Substitutions in a minibinder against a Paenibacillus leucine-rich repeat protein

The target is a leucine-rich repeat domain-containing protein from Paenibacillus.

Target sequence: MDITHAFTDERFRQYVLEHFCNQRDHIQESDIQEVTSLQITSQDVRSLSGIEYFRDLEELDCGYNQITYVDLGRNDKLRILHCKENQILSLDLSSNTELERLDCSFNRLRQLDLSHNPKLIHLECHWNMLSQLDLDKQVQLEELGCSYNALFSLELHHNTLLKQLNCASNYLTSVDLTKCTD

Starting minibinder: MRIKPNFHRSPRGVYVRANRVPVDENEQPGPPGIVLLKPDEDADETIDEFARDLGLSDEEAEIIKEEFRKFLAQ

Predicted starting complex, target first:
């Protein structure tokens, strides 16, 4: 099925045409439906419309672009998401239950709901506008970077595997690490 | 309250984070703002716009510019 119309961003559309479409001037669903890794960094992309057709996607790096919103609701196999240095206002990860690694640093997030992401091992969310960060479900978390936010508290009672933490430049007075073995 | 900016070097330019930090422990900090100072744009002009969007005074904007110059000198 020709799905070229779904790729509304010219930079993203051209990238897909060049890398997956055998020099054709149109995108077929069969060109991309089995792709597991997509790297589209520093391409002046503003929209990832069309990403919903990458049904097998396990890794996405869309860092260093101008994205304000991304819909990952159809990418339920995603394990690695790097969206560093965009302009993302909200990030809905409720369908990405296999997510193991997230870097959403340098965006405009005021909240980050991780209640559907219990497999996270590595989280980087530096330089956002977060006033809270609930990590109760992230029992596998080993690395946390959340510096340069607006956090007033950070509860790590269930993050017993945590071995690397950077929470500098927030409004924290203390962080209890007594449950963290590393 | 006072302004305490932070800076981060990126291949795309310099990120600036700014908010008012209370001098009184009974006050809460305001929400921070973040802007990217691109190398091909006037940094002072961008900081002035950023400060206006955050509701900062001209005096507070000048503090951000002064701290940016100190950051660049490192």
């Amino acid at each position: 099925m020709d799905i070229t119309h779904a790729f509304t961003d010219e930079r993203f559309r051209q990238y897909v045409l060049e890398h997956f479409c055998n020099q054709r001037d149109h995108i077929q669903e069969s060109d991309i439906q089995e792709v597991t890794s997509l790297q589209i960094t520093s391409q002046d992309v503003r929209s990832l419309s069309g990403i919903e057709y990458f049904r097998d996607l396990e890794e996405l790096d869309c860092g260093y672009n101008q994205i304000t919103y991304v819909d990952l609701g159809r990418n339920d196999k995603l394990r690695i998401l790097h969206c560093k240095e965009n302009q993302i206002l909200s990030l809905d990860l409720s369908s990405n239950t296999e997510l193991e690694r997230l870097d959403c640093s340098f965006n405009r997030l005021r909240q980050l709901d991780l209640s559907h992401n219990p497999k996270l091992i590595h989280l980087e969310c530096h330089w956002n506008m977060l006033s809270q960060l609930d990590l109760d479900k992230q029992v596998q978390l080993e690395e946390l970077g959340c510096s340069y936010n607006a956090l007033f508290s950070l509860e790590l009672h269930h993050n017993t595997l945590l071995k690397q933490l950077n929470c500098a430049s927030n409004y924290l007075t203390s962080v209890d690490l007594t449950k963290c073995t590393d | 309250m006072r302004i305490k900016p932070n800076f981060h070097r990126s291949p795309r330019g310099v990120y600036v984070r700014a908010n008012r930090v209370p001098v009184d422990e009974n006050e809460q900090p305001g929400p921070p703002g973040i802007v990217l100072l691109k190398p091909d744009e006037d940094a002072d002009e961008t900081i002035d716009e950023f400060a206006r969007d955050l509701g900062l005074s001209d005096e507070e904007a000048e503090i951000i510019k002064e701290e940016f110059r100190k950051f660049l000198a490192q």

Every structure and binding effect described here was predicted by computation, not measured.

The first mutant, F7I+H8P+R17T, gave a large predicted loss against the starting design. In that design's first strand, H8 lay against the target's F106 and W127, and F7 only grazed W127. R17, in the second strand, rested on the target's W127 and Y148 and hydrogen-bonded to the backbone of N149. The mutant could not be placed reliably on the target. Proline may have distorted the strand, and threonine may have been too short.

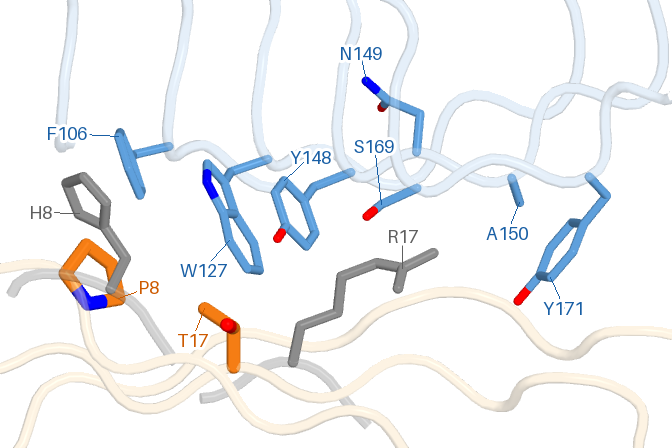
R17T and H8P near the target's F106, W127, Y148 and N149, with old side chains gray, new ones orange and target residues blue. These views use one predicted model apiece and draw its polar contacts as dashes; the text counts only contacts that most of the models share.

R12Q was predicted to bind better and became the current lead. In this binder loop, arginine had touched the target's Y64 and hydrogen-bonded to the backbones of N65 and E85. Glutamine gave up the N65 bond but kept the rest, and the binder's P11 now met Y64 too. A shorter, neutral side chain may have let the loop settle closer.

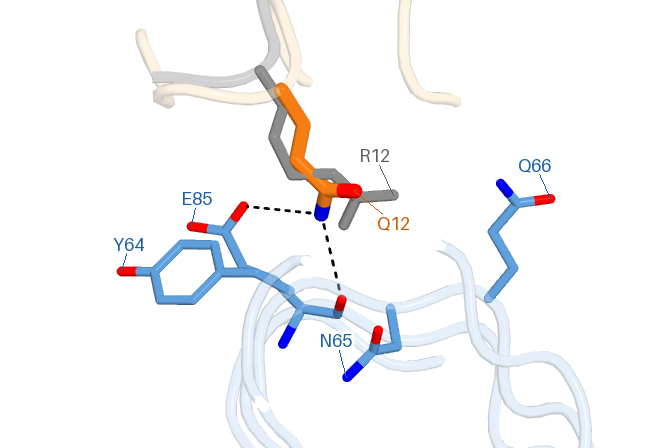
R12Q with the target's Y64, N65, Q66 and E85.

P11A+Q12M+R17P brought a large predicted loss against the current lead, with no dependable model of the complex. Alanine offered less surface to the target's Y64, methionine lacked glutamine's hydrogen-bonding amide, and proline removed a long side chain from the middle of a strand. Any of these could have been responsible.

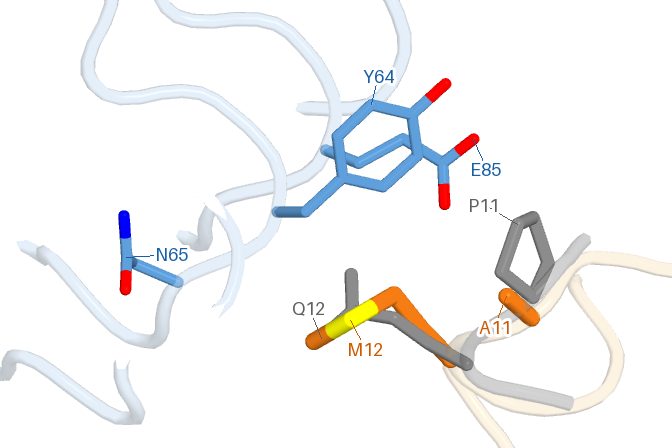
Q12M and P11A with the target's Y64, N65 and E85.

H8I+R17F+N19F was also predicted to bind far worse, and its position on the target was uncertain. The binder's R17 and N19 had hydrogen-bonded to the target's N149 backbone and Y171, respectively, which phenylalanine side chains cannot do. The result suggested that this aromatic surface needed more than hydrophobic partners.

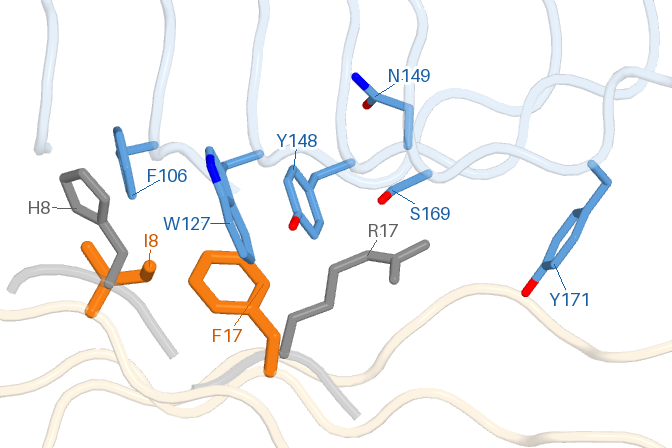
R17F and H8I with the target's F106, W127, Y148, N149 and Y171.

For H8Y+Q12N+R17K, the predicted loss was large. Tyrosine still lay against the target's F106 and W127, while lysine kept arginine's contacts and added bonds to the N128 and Y148 backbones. Asparagine, one carbon shorter than glutamine, hardly reached Y64 or E85. The binder's P11 left Y64 and its I34 left W127, although its P32 met M129. The loosened loop around binder position 12 was a plausible cause, but an unproven one.

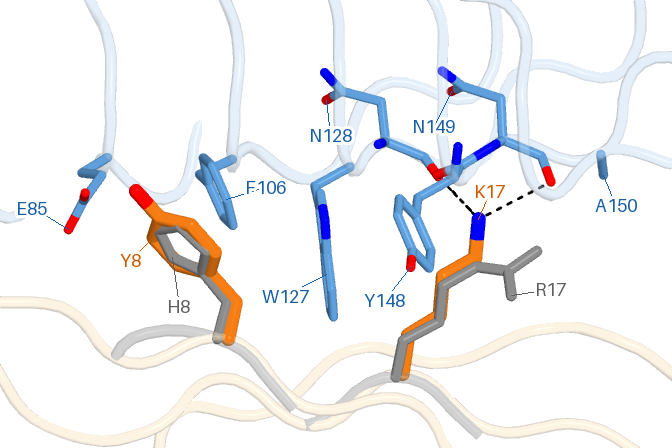
R17K and H8Y with the target's F106, W127, N128, Y148 and N149.

H8R+V16A+L36Q was predicted to bind much worse and yielded no trustworthy binding arrangement. The binder's V16 and L36 had only brushed the target's W127 and R108, so replacing them may have mattered more to the binder's own fold. Arginine at position 8 also removed a compact ring from beside the target's F106 and W127.

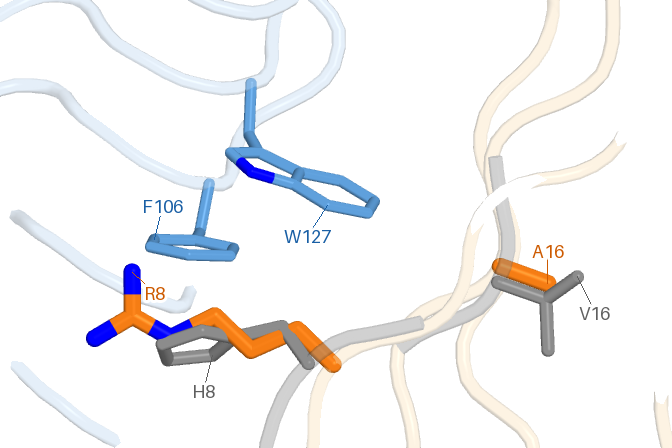
H8R and V16A with the target's F106 and W127.

A large predicted loss followed S10P+Q12R+Y15E, again without a reliable complex. The binder's S10, Q12 and Y15 had all hydrogen-bonded to the target's E85, with Q12 using its backbone. Proline removed the serine hydroxyl, arginine undid the earlier substitution, and glutamate put a negative charge where it could repel E85.

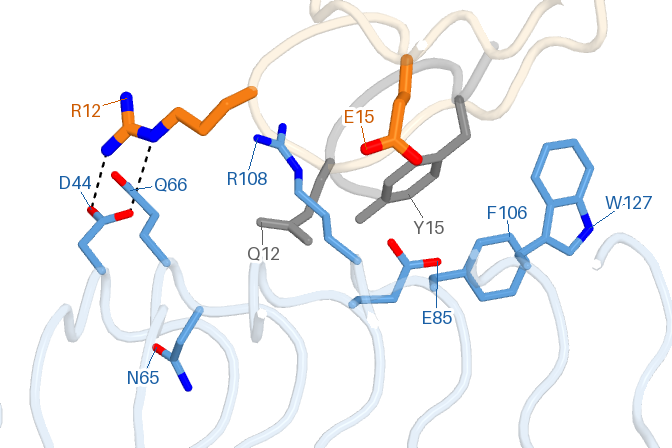
Y15E and Q12R with the target's N65, E85, F106, R108 and W127.

G30M left predicted binding essentially unchanged and was not kept. This binder loop position hydrogen-bonded to the target's Y171 through its backbone both before and after, so the new side chain seemed to add little. A new bond from the binder's R17 to the target's S169 backbone brought no evident benefit.

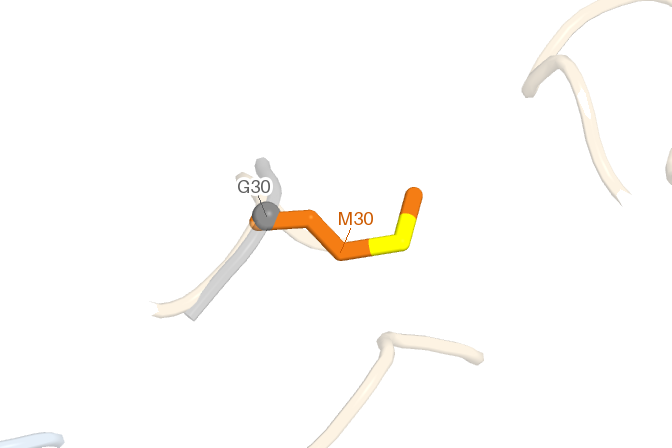
G30M, with no target residue close enough to be drawn.

P32V likewise made no appreciable predicted difference and was set aside. Proline in this binder loop had touched the target's A150, whereas valine touched M129, apparently an even trade of small hydrophobic contacts.

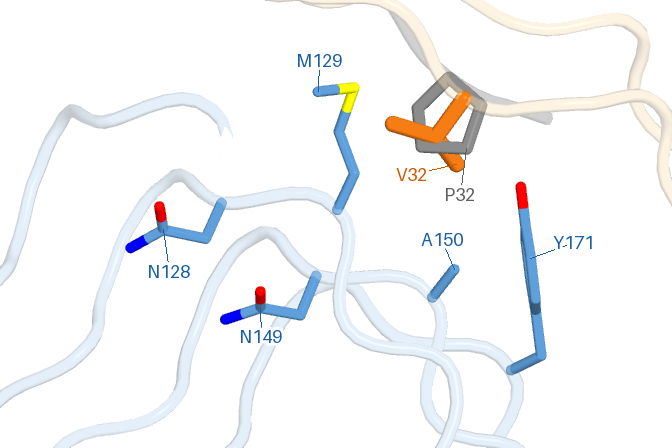
P32V with the target's N128, M129, N149 and A150.

N6L+F7W+P11L was predicted to bind worse. Leucine at binder position 6 kept asparagine's contact with the target's Y148 but lost W127, and the tryptophan at position 7 still only skimmed W127. L11 lost proline's hold on the target's Y64, though the binder's P32 gained M129. Larger hydrophobic side chains had thus made fewer contacts, which may explain the loss.

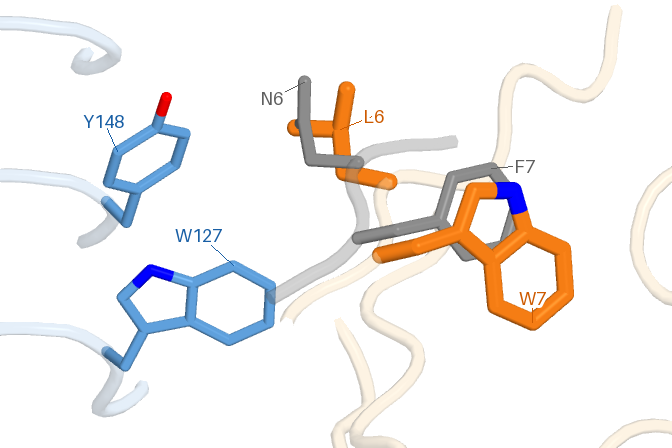
N6L and F7W with the target's W127 and Y148.

P5A+P11V+P29Y produced a predicted gain and became the current lead. Binder position 5 had no lasting target contact as either residue. Valine, unlike leucine, preserved position 11's contact with the target's Y64. Y29 lay against the target's F152 and Y171 as proline had, perhaps more fully with its broad ring. The binder's P32 also met M129, but it had done so in losing mutants too. No one substitution could be credited.

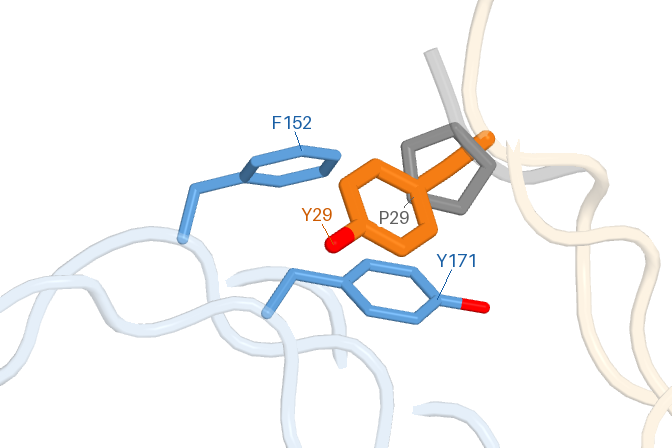
P29Y with the target's F152 and Y171.

Y15H+R17Q+N19Q, all in the binder's second strand, was predicted to bind better still and took over as the current lead. H15 kept tyrosine's hydrogen bond to the target's E85 and its contacts with E85, F106 and W127. Q17 stayed against W127 and Y148, bonding to the N128 and Y148 backbones in place of N149. Q19 kept the bond to Y171 and now also lay against that residue.

Elsewhere, the binder's K4 reached the target's Y171, its P32 backbone bonded to R110, and its Q12 exchanged bonding to E85 for the N65 backbone. The binder's G30 lost its bond to Y171. These shifts suggested a better overall seating, though the substitutions were not tested separately.

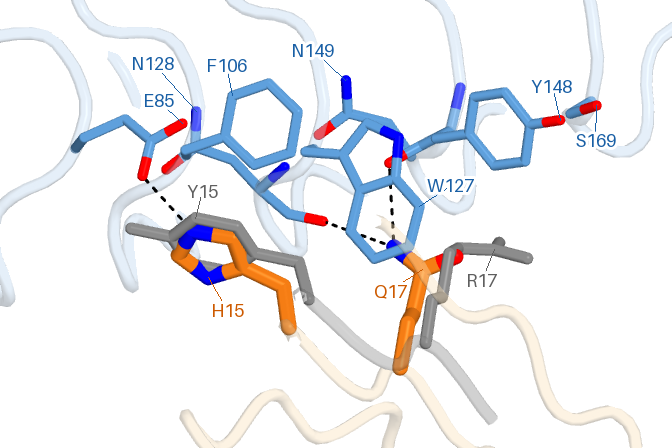
R17Q and Y15H with the target's E85, F106, W127, N128 and Y148.

H15E alone caused a large predicted loss. Histidine had bonded to the target's E85 and lain against F106 and W127. Glutamate formed a salt bridge with the target's R108 and a hydrogen bond to W127, but sat close to the like-charged E85. The binder's S10 lost E85, and its V11 and Q12 left Y64, while its H8 picked up E85 and Q12 met Q66. Repulsion and the missing ring probably outweighed the new contacts, consistent with the earlier mutant containing Y15E.

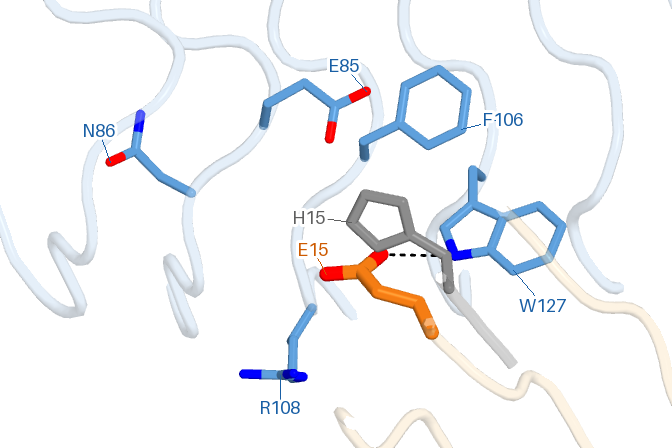
H15E with the target's E85, F106, R108 and W127.

N6E was predicted to bind about as well as the current lead and was not adopted. Glutamate kept asparagine's contacts with the target's W127 and Y148, although the binder's K4 slipped off Y171. A negative charge was tolerated here, presumably because the contacted residues were uncharged.

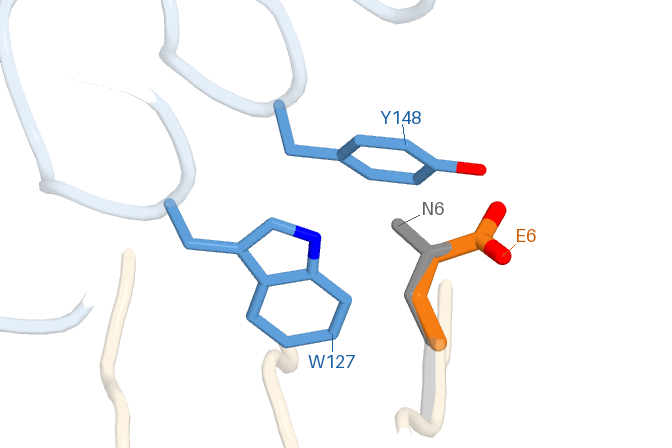
N6E with the target's W127 and Y148.

With N6D, predicted binding again held steady, and asparagine was retained. Aspartate also touched the target's W127 and Y148, and the binder's K4 again left Y171, suggesting that the K4 contact counted for little.

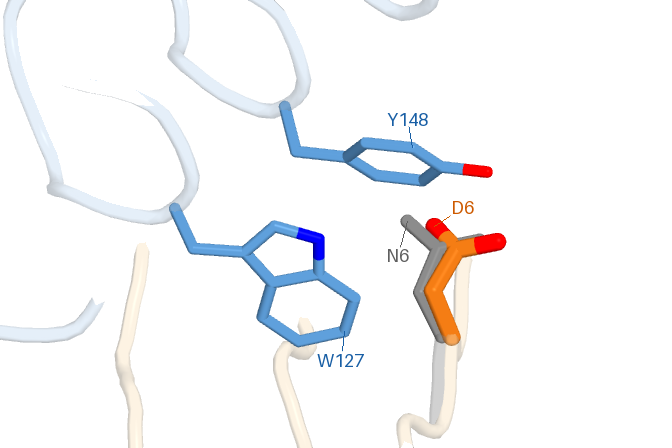
N6D with the target's W127 and Y148.

Q12N+H15L+P32W was predicted to bind far worse. N12 lost the target's Y64 and scarcely reached N65. L15 kept only F106, giving up E85 and W127. W32 kept proline's contacts and spread onto the target's N149, A150 and Y171, but the binder's I34 lost its backbone bond and contact with R108. The added surface apparently could not offset these losses, and the bulky ring may have contributed to them.

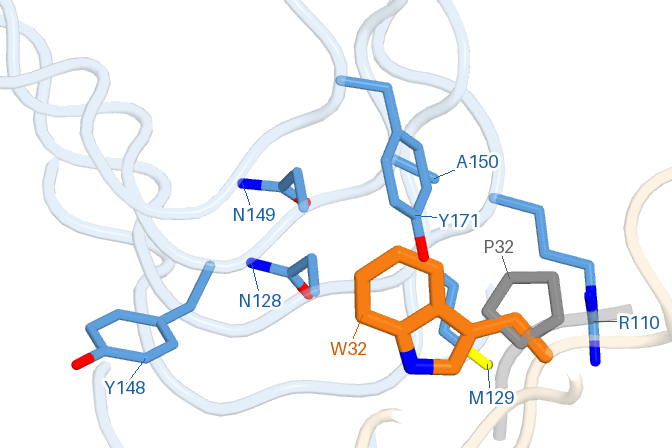
P32W with the target's R110, M129, N149, A150 and Y171.

S10R resulted in a large predicted loss. Serine had simply hydrogen-bonded to the target's E85. Arginine made a salt bridge with E85, bonded to Y64 and touched F106, but came close to the target's positively charged K84. The binder's V11 also lost Y64, and its H15 no longer nestled against E85. Repulsion and crowding probably cost more than the salt bridge returned.

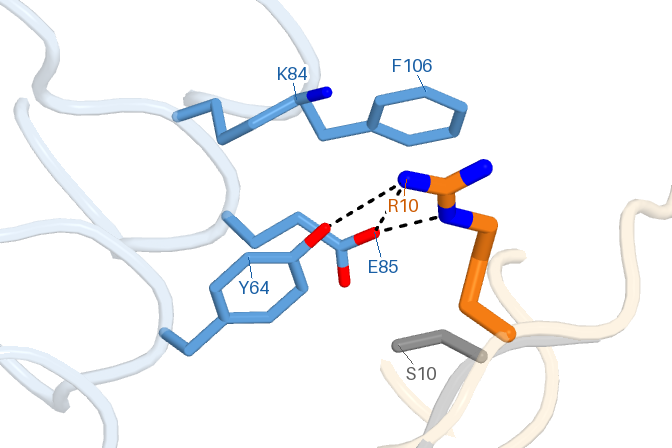
S10R with the target's Y64, K84, E85 and F106.

The best design overall carried P5A+P11V+R12Q+Y15H+R17Q+N19Q+P29Y. It was predicted to bind far better than the starting design, with a confidently modelled interface.

Final minibinder: MRIKANFHRSVQGVHVQAQRVPVDENEQYGPPGIVLLKPDEDADETIDEFARDLGLSDEEAEIIKEEFRKFLAQ

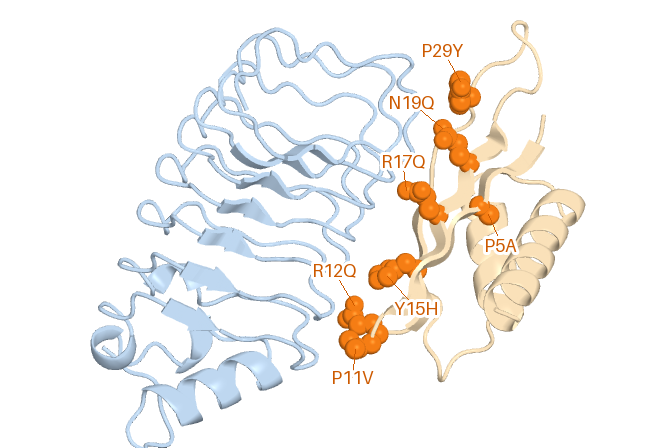
The final complex, with the target pale blue, the binder pale orange and the side chains that differ from the start as orange spheres.

Around the target's E85, the predictions favored a small serine at binder position 10 and a hydrogen-bonding ring at 15, histidine or tyrosine, that also covered F106 and W127. Beside the target's Y64, they favored glutamine at binder position 12 and a compact valine or proline at 11. Histidine at binder position 8 lay against the target's F106 and W127; every mutant replacing it was predicted to bind far worse, though each had other substitutions too.

Along the target's W127, Y148, F152 and Y171, the favored combination was glutamine at binder positions 17 and 19 with tyrosine at 29. The binder's P32 and I34 added hydrophobic contact with the target's M129 and backbone bonds to R110 and R108. Binder position 6 accepted asparagine or either acid, and 30 tolerated methionine. The clearest things to avoid were glutamate at binder position 15 and arginine at 10, each a large predicted loss despite a new salt bridge. On evidence from combined substitutions only, the predictions also argued against asparagine at 12, new prolines in the strands, and purely hydrophobic replacements for the side chains that hydrogen-bonded to the target.